Q: What are the target and the starting design, and how do they sit together?

A: The target is an HTH ArsR-type domain-containing protein from Geothermobacter, possibly just one domain of it.

Target sequence: MREYARFFKALSDPTRLRILLLLSRGELSVGDLTRSLKLPQSTVSRHLAYLRGAGWVDDRRDGVRIIYQLVKSGIDMQRRLLFLLEKELYDLPVVQQDFKARDNLKQAQPARQAPTAGVPPDRSYR

Starting nanobody: QVQLQESGGGLVQPGGSLRLSCAASGRTSSSSIFSWFRQAPGKEREFVATALYSEELAFYADSVQGRFTVSRDNAKNTVYLQMNSLKPEDTAVYYCAIIDFRRISLGSFYWGQGTQVTVSS

Predicted structure:
Amino acid sequence: MREYARFFKALSDPTRLRILLLLSRGELSVGDLTRSLKLPQSTVSRHLAYLRGAGWVDDRRDGVRIIYQLVKSGIDMQRRLLFLLEKELYDLPVVQQDFKARDNLKQAQPARQAPTAGVPPDRSYR
Amino acid sequence: QVQLQESGGGLVQPGGSLRLSCAASGRTSSSSIFSWFRQAPGKEREFVATALYSEELAFYADSVQGRFTVSRDNAKNTVYLQMNSLKPEDTAVYYCAIIDFRRISLGSFYWGQGTQVTVSS
Repeated sequence: MREYARFFKALSDPTRLRILLLLSRGELSVGDLTRSLKLPQSTVSRHLAYLRGAGWVDDRRDGVRIIYQLVKSGIDMQRRLLFLLEKELYDLPVVQQDFKARDNLKQAQPARQAPTAGVPPDRSYR
Repeated sequence: QVQLQESGGGLVQPGGSLRLSCAASGRTSSSSIFSWFRQAPGKEREFVATALYSEELAFYADSVQGRFTVSRDNAKNTVYLQMNSLKPEDTAVYYCAIIDFRRISLGSFYWGQGTQVTVSS
């Protein structure tokens, strides 16, 4: 089955692993991912397209932003792989730097956020 | 940097059993994932089984569920595929693949060279 080979090959790239780990702690826009990873947007978008095609992430539009999230209804193997990735890679310095950059972006947001056009963000995944 | 050595293939009659081994050279971690794939002549490579890091965290393709068992020995950096109740449609080259999350570089999804399994009378 071709989909399983691509699914596993998606995990053989450091940038894609960093994206998956960032998304394991919640959905992010392409802009937030770009700034957290400190990489060009074209590079991040190419990897996101790969991850979407491999079945790891999906996206939705939120106003003018594109928001990426991990696939919620993934197979049991996907869920256990995500747990393994988090457990085994969280302590890497580059991953810690990614999380720190993500946290700094959240702190830079105003205390009063401009509302999106009446639609709150989808936070159905835990 | 990581090399995979498969062994244990061969010719077997229908209903027979084989045990494949895949040993990884070089240092790997317990966080590595071993997977088995197979490719029959004229077909695309298909998933067979994977072991995350213990036999209780194993996944199988529907076509082999209940007949094949994957296990791993982390101390030896080796994964095994026990194949029981073999059928002619199991005839293929079997490939081992590894992802080691702490040692993976760009393009580092490693495949073995494959071992032939032939099931015929």

Numbering runs sequentially along each chain, not by an antibody scheme. All structures and changes in binding here are computed, not measured.

The binder lies across a largely hydrophobic, helical surface. Its F37, F47, T50, I99 and F109 gather around the target's Y4, A5, F8 and L11. Its I33, L52, Y53, F59 and F101 cover the target's stretch from D76 to L89. At the edges, binder E44 pairs with target R2, and binder R102 with target D91.

Q: The first step is F59→V. What does it do?

A: F59, in CDR2, rests against the target's D76, M77 and R80. The swap ranks worse. Valine reaches only M77, and although binder F109 picks up target K9, binder Y53 loses its hydrogen bond to target K87. The short branch probably covers too little of the surface under the ring.

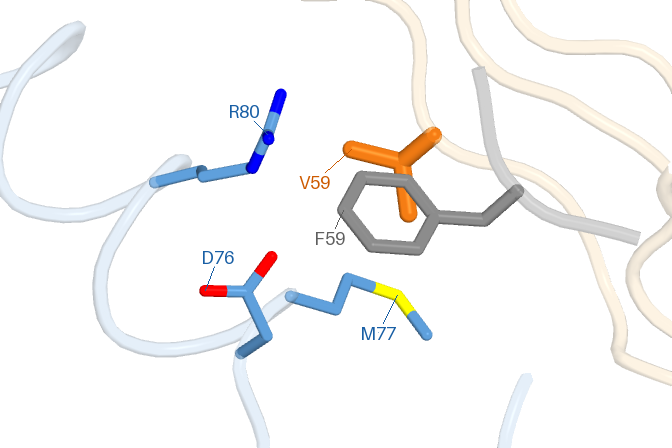
F59→V beside target D76, M77 and R80, with the old side chain gray, the new one orange and target residues blue. Only one of the repeated predictions is pictured each time, with dashes for its possible hydrogen bonds; the discussion ignores those that don't recur across predictions.

Q: What about F59→L?

A: This replaces the same ring over target D76, M77 and R80, and it also ranks worse. The variant cannot be placed on the target with confidence, so its contacts are unknown. Being hydrophobic is apparently not enough here, and the starting design remains the running best.

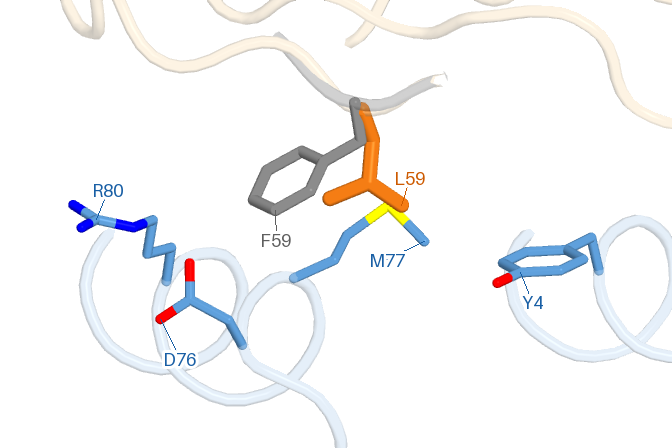
F59→L, laid onto the earlier design's pose, with target Y4, D76, M77 and R80.

Q: And Y53→D?

A: Y53, also in CDR2, leans on target L84 and hydrogen-bonds to target K87. The ranking is about the same, so the swap is not kept. Aspartate makes no lasting contact, while binder L106 gains one with target L92. The tyrosine's contacts appear dispensable.

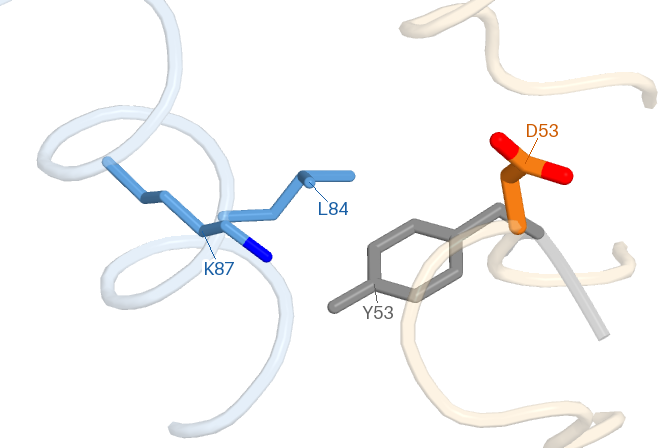
Y53→D with target L84 and K87.

Q: How does S35→P + F101→I + L106→A fare?

A: S35 in CDR1 only grazes target F8. In CDR3, F101 lies against target L11, L85 and L89, and L106 brushes target S12, D13 and P14. The combination ranks better and becomes the running best.

P35 now sits against F8, I101 meets L84, L85 and E88, and A106 skims S12 and P14. Binder T50 leaves F8, and binder F109 adds target K9. Proline's nonpolar ring may suit F8 better than a hydroxyl does, and isoleucine may fit well among the leucines, but no single swap can be credited.

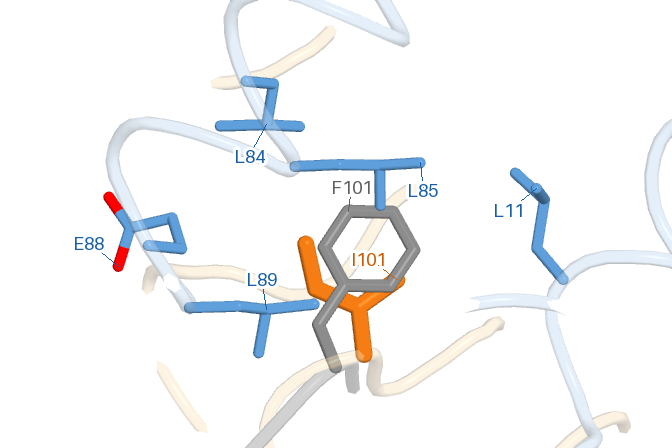
F101→I among target L11, L84, L85, E88 and L89.

Q: What happens with F59→L + I99→V + F109→M?

A: F59 covers target D76, M77 and R80. In CDR3, I99 touches target F8 and L11, and F109 touches target F8 and K9. This step ranks far worse, and no reliable binding arrangement emerges. F59→L was already unfavorable alone. Trimming I99 and removing the F109 ring may also loosen the hold on F8, though the effects cannot be separated.

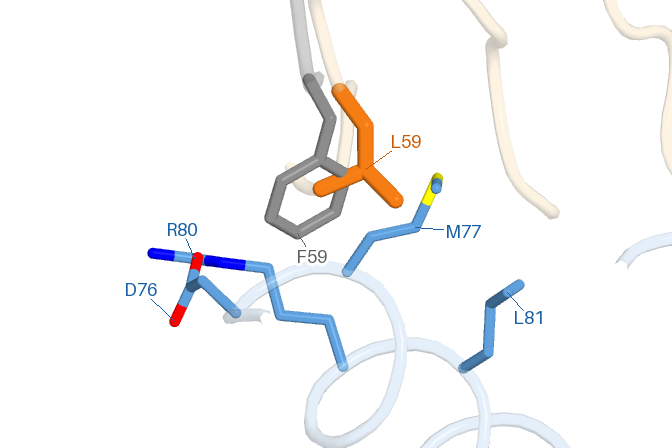
F59→L with target D76, M77, R80 and L81.

Q: Next is F34→L + Y53→E + I104→Y. What changes?

A: F34 in CDR1 has no consistent target contact, Y53 rests on target L84, and I104 in CDR3 lies against target P14 and L92. Together the swaps rank better, and all are carried forward.

L34 still makes no contact, and Y104 keeps the same partners. E53 stays on L84 and forms a salt bridge with target K87, although it also approaches the like-charged target E88. Glutamate is longer than the aspartate tried earlier, which may let it reach the lysine. The gain could also come from tyrosine's broader face or an internal effect of L34.

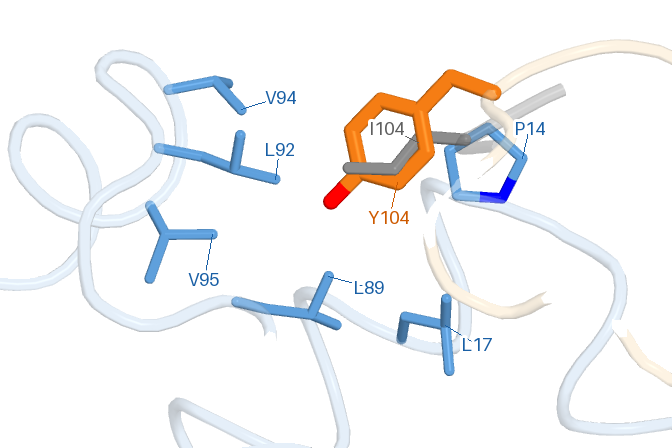
I104→Y with target P14, L17, L89, L92, V94 and V95.

Q: What does T28→I do?

A: T28, in CDR1, has no regular partner on the target. The variant ranks better and takes over as the running best. I28 has no partner either, but nearby binder S30 gains a hydrogen bond to target E88. A shift in the loop is possible, though the contacts do not clearly explain the gain.

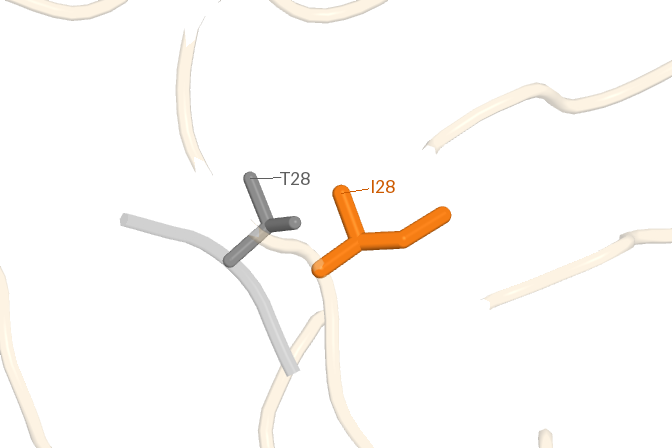
T28→I, with no target residue close enough to draw.

Q: What about E55→Y + F59→P + R102→K?

A: E55 in CDR2 does not engage the target, and F59 spans target D76, M77 and R80. R102 in CDR3 hydrogen-bonds to the backbone of target E88 and forms a salt bridge with target D91. The ranking hardly moves, and the running best stays.

Y55 remains out of contact. P59 keeps M77 and R80, and binder T50 gains M77. K102 preserves the backbone bond, lies along target E88 and L89, and moves its salt bridge to E88. Lysine seems able to serve this acidic edge. In this company, proline is tolerated at 59, so an aromatic ring there is not an absolute requirement.

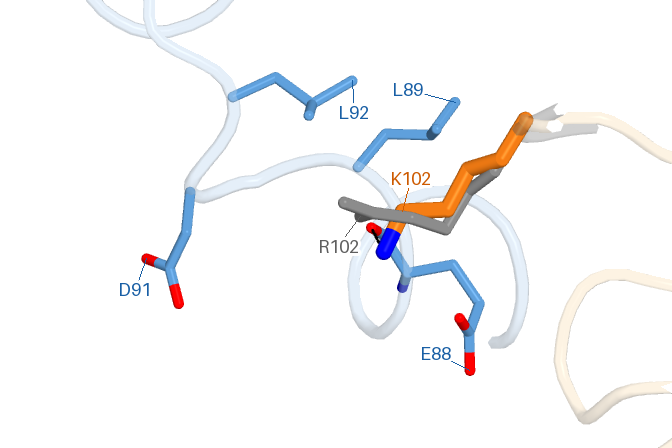
R102→K with target E88, L89, D91 and L92.

Q: And S30→A + S54→N + I101→V?

A: S30 hydrogen-bonds to target E88, and S54 in CDR2 has no stable contact. In the running best, I101 nestles among target L17, L84, L85, E88 and L89. This variant ranks about level and is set aside.

A30 just brushes L84 and E88, N54 stays unengaged, and V101 retains only L85. The lost contacts do not explain the unchanged ranking. Valine shares isoleucine's branching next to the backbone, which may matter more than its reach.

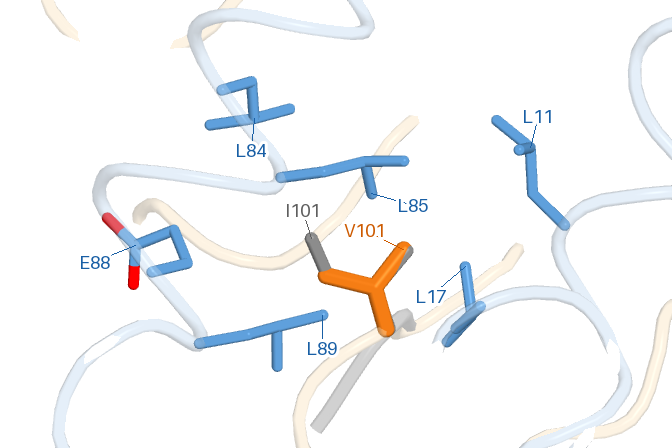
I101→V among target L11, L17, L84, L85, E88 and L89.

Q: How does P35→S + I101→F + F109→E turn out?

A: P35 sits on target F8, I101 occupies the leucine patch around target L85, and F109 covers target F8 and K9. The result ranks far worse.

S35 makes only glancing contact with F8, F101 keeps the leucines but loses E88, and E109 merely skims target K9 and S12. Binder S30, I33 and L52 lose their contacts with target E88, L84 and R80, respectively, and binder E53 comes near the like charge of E88. Stripping nonpolar cover from F8 is a likely cause, with no salt bridge to K9 in return. Since the step also undoes earlier swaps, E109 cannot take all the blame.

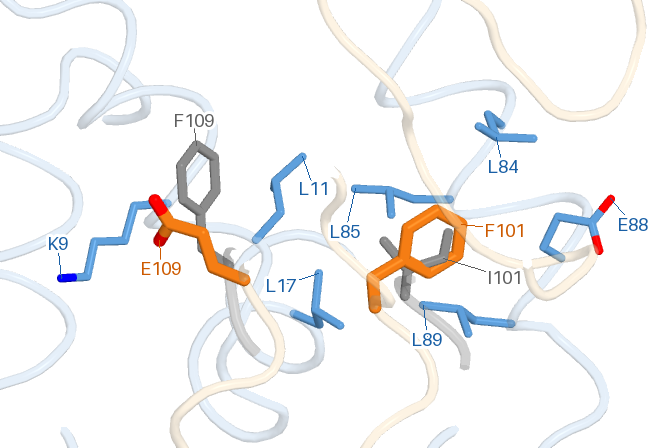
I101→F + F109→E with target K9, L11, L17, L84, L85, E88 and L89.

Q: What comes of L52→T + S54→P + R102→L?

A: L52 in CDR2 lies against target R80 and L81, S54 has no partner, and R102 holds target D91 and the E88 backbone. These swaps rank worse. Neither T52 nor P54 keeps hold of the target, and L102 trades the polar bonds for contact with target L89 and L92. The loss may reflect the smaller residue at 52, the missing charge at 102, or proline's constraint on the loop.

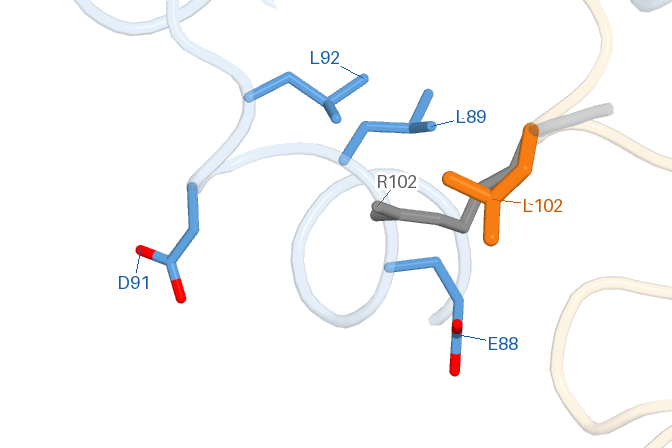
R102→L with target E88, L89, D91 and L92.

Q: And S30→D + I101→L + F109→I?

A: Before the swaps, S30 bonds to target E88, I101 contacts target L17, L84, L85, E88 and L89, and F109 rests on target F8 and K9. The design ranks worse.

D30 puts a negative charge beside E88, L101 loses E88 and L89, and I109 keeps K9 but lets go of F8. Binder E53 picks up target L84. Both charge repulsion and poorer cover of F8 are plausible costs.

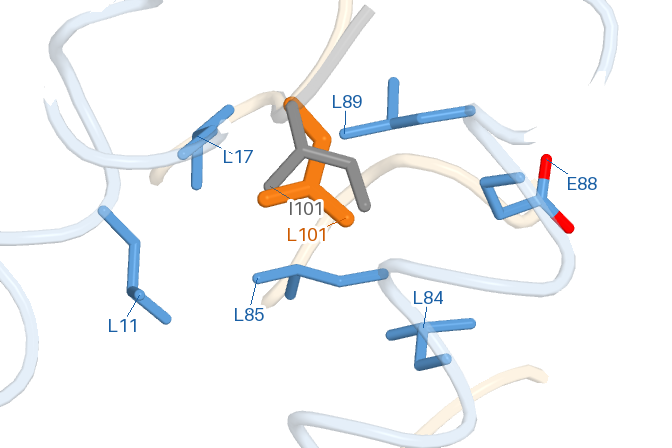
I101→L among target L11, L17, L84, L85, E88 and L89.

Q: What does S30→K do by itself?

A: It replaces the serine that hydrogen-bonds to target E88, and the ranking is essentially unchanged. Lysine only grazes target L84 and E88, forming no salt bridge, and binder S31 loses its contact with E88. As with alanine, the serine's bond looks expendable, and an opposite charge nearby brings no automatic gain.

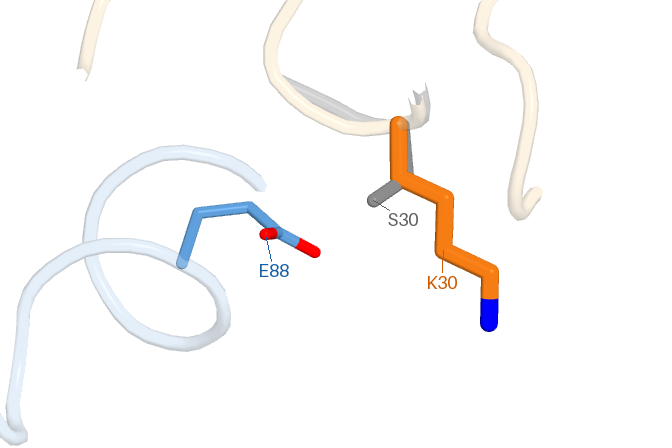
S30→K beside target E88.

Q: What about F109→W?

A: F109 lies over target F8 and K9. The tryptophan variant ranks about equal and is not adopted. W109 keeps both partners, while binder W111 loses target A5. Methionine, glutamate and isoleucine here all appeared in lower-ranking combinations, which suggests that an aromatic face is useful, although a larger one adds no clear benefit.

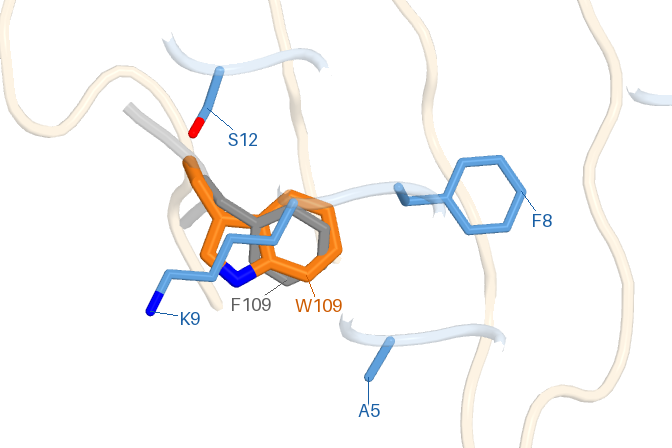
F109→W with target A5, F8, K9 and S12.

Q: And E55→F?

A: E55 has no persistent contact with the target, and the swap makes no real difference to the ranking. F55 finds no partner either, while binder F37 loses target F8 and binder F47 loses target M77. Like tyrosine before it, the ring seems to have nothing within reach.

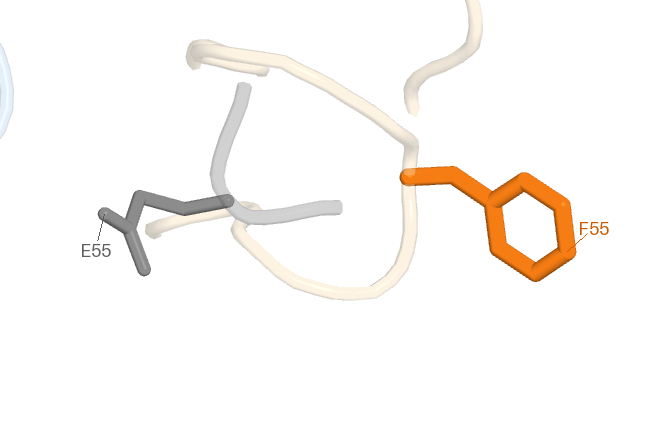
E55→F, with the old binder laid onto the new pose and no target residue close enough to draw.

Q: Which design is best overall?

A: It is the one carrying T28→I + F34→L + S35→P + Y53→E + F101→I + I104→Y + L106→A. It ranks far better than the start, and its interface is predicted with confidence. The contacts seen when E53 and Y104 were introduced are not among its steady ones, so their roles remain uncertain.

Final sequence: QVQLQESGGGLVQPGGSLRLSCAASGRISSSSILPWFRQAPGKEREFVATALESEELAFYADSVQGRFTVSRDNAKNTVYLQMNSLKPEDTAVYYCAIIDIRRYSAGSFYWGQGTQVTVSS

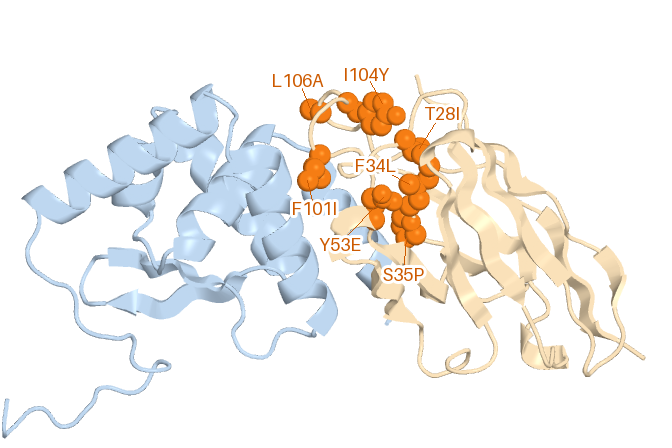
The whole final complex, with the target pale blue, the binder pale orange and side chains that differ from the start as orange spheres.

Q: What does this target want from a binder?

A: The predictions favor nonpolar cover around target F8, supplied by binder I33, P35, F37, F47, I99 and an aromatic residue at 109. Along the target's helix from D76 to L89, they favor binder L52 and F59, with a compact, branched residue such as isoleucine or valine at 101. At the rim, they favor a positive residue at binder 102, facing target E88 and D91, and binder G107 adds a backbone hydrogen bond to target S12. Several of these preferences rest on combined swaps or on contacts alone.

The predictions argue against valine or leucine at binder 59 and, less firmly, against uncovering target F8, shrinking binder L52 or placing an acid at binder 30 beside target E88. Extra bulk at binder 55, away from the target, brings no predicted gain.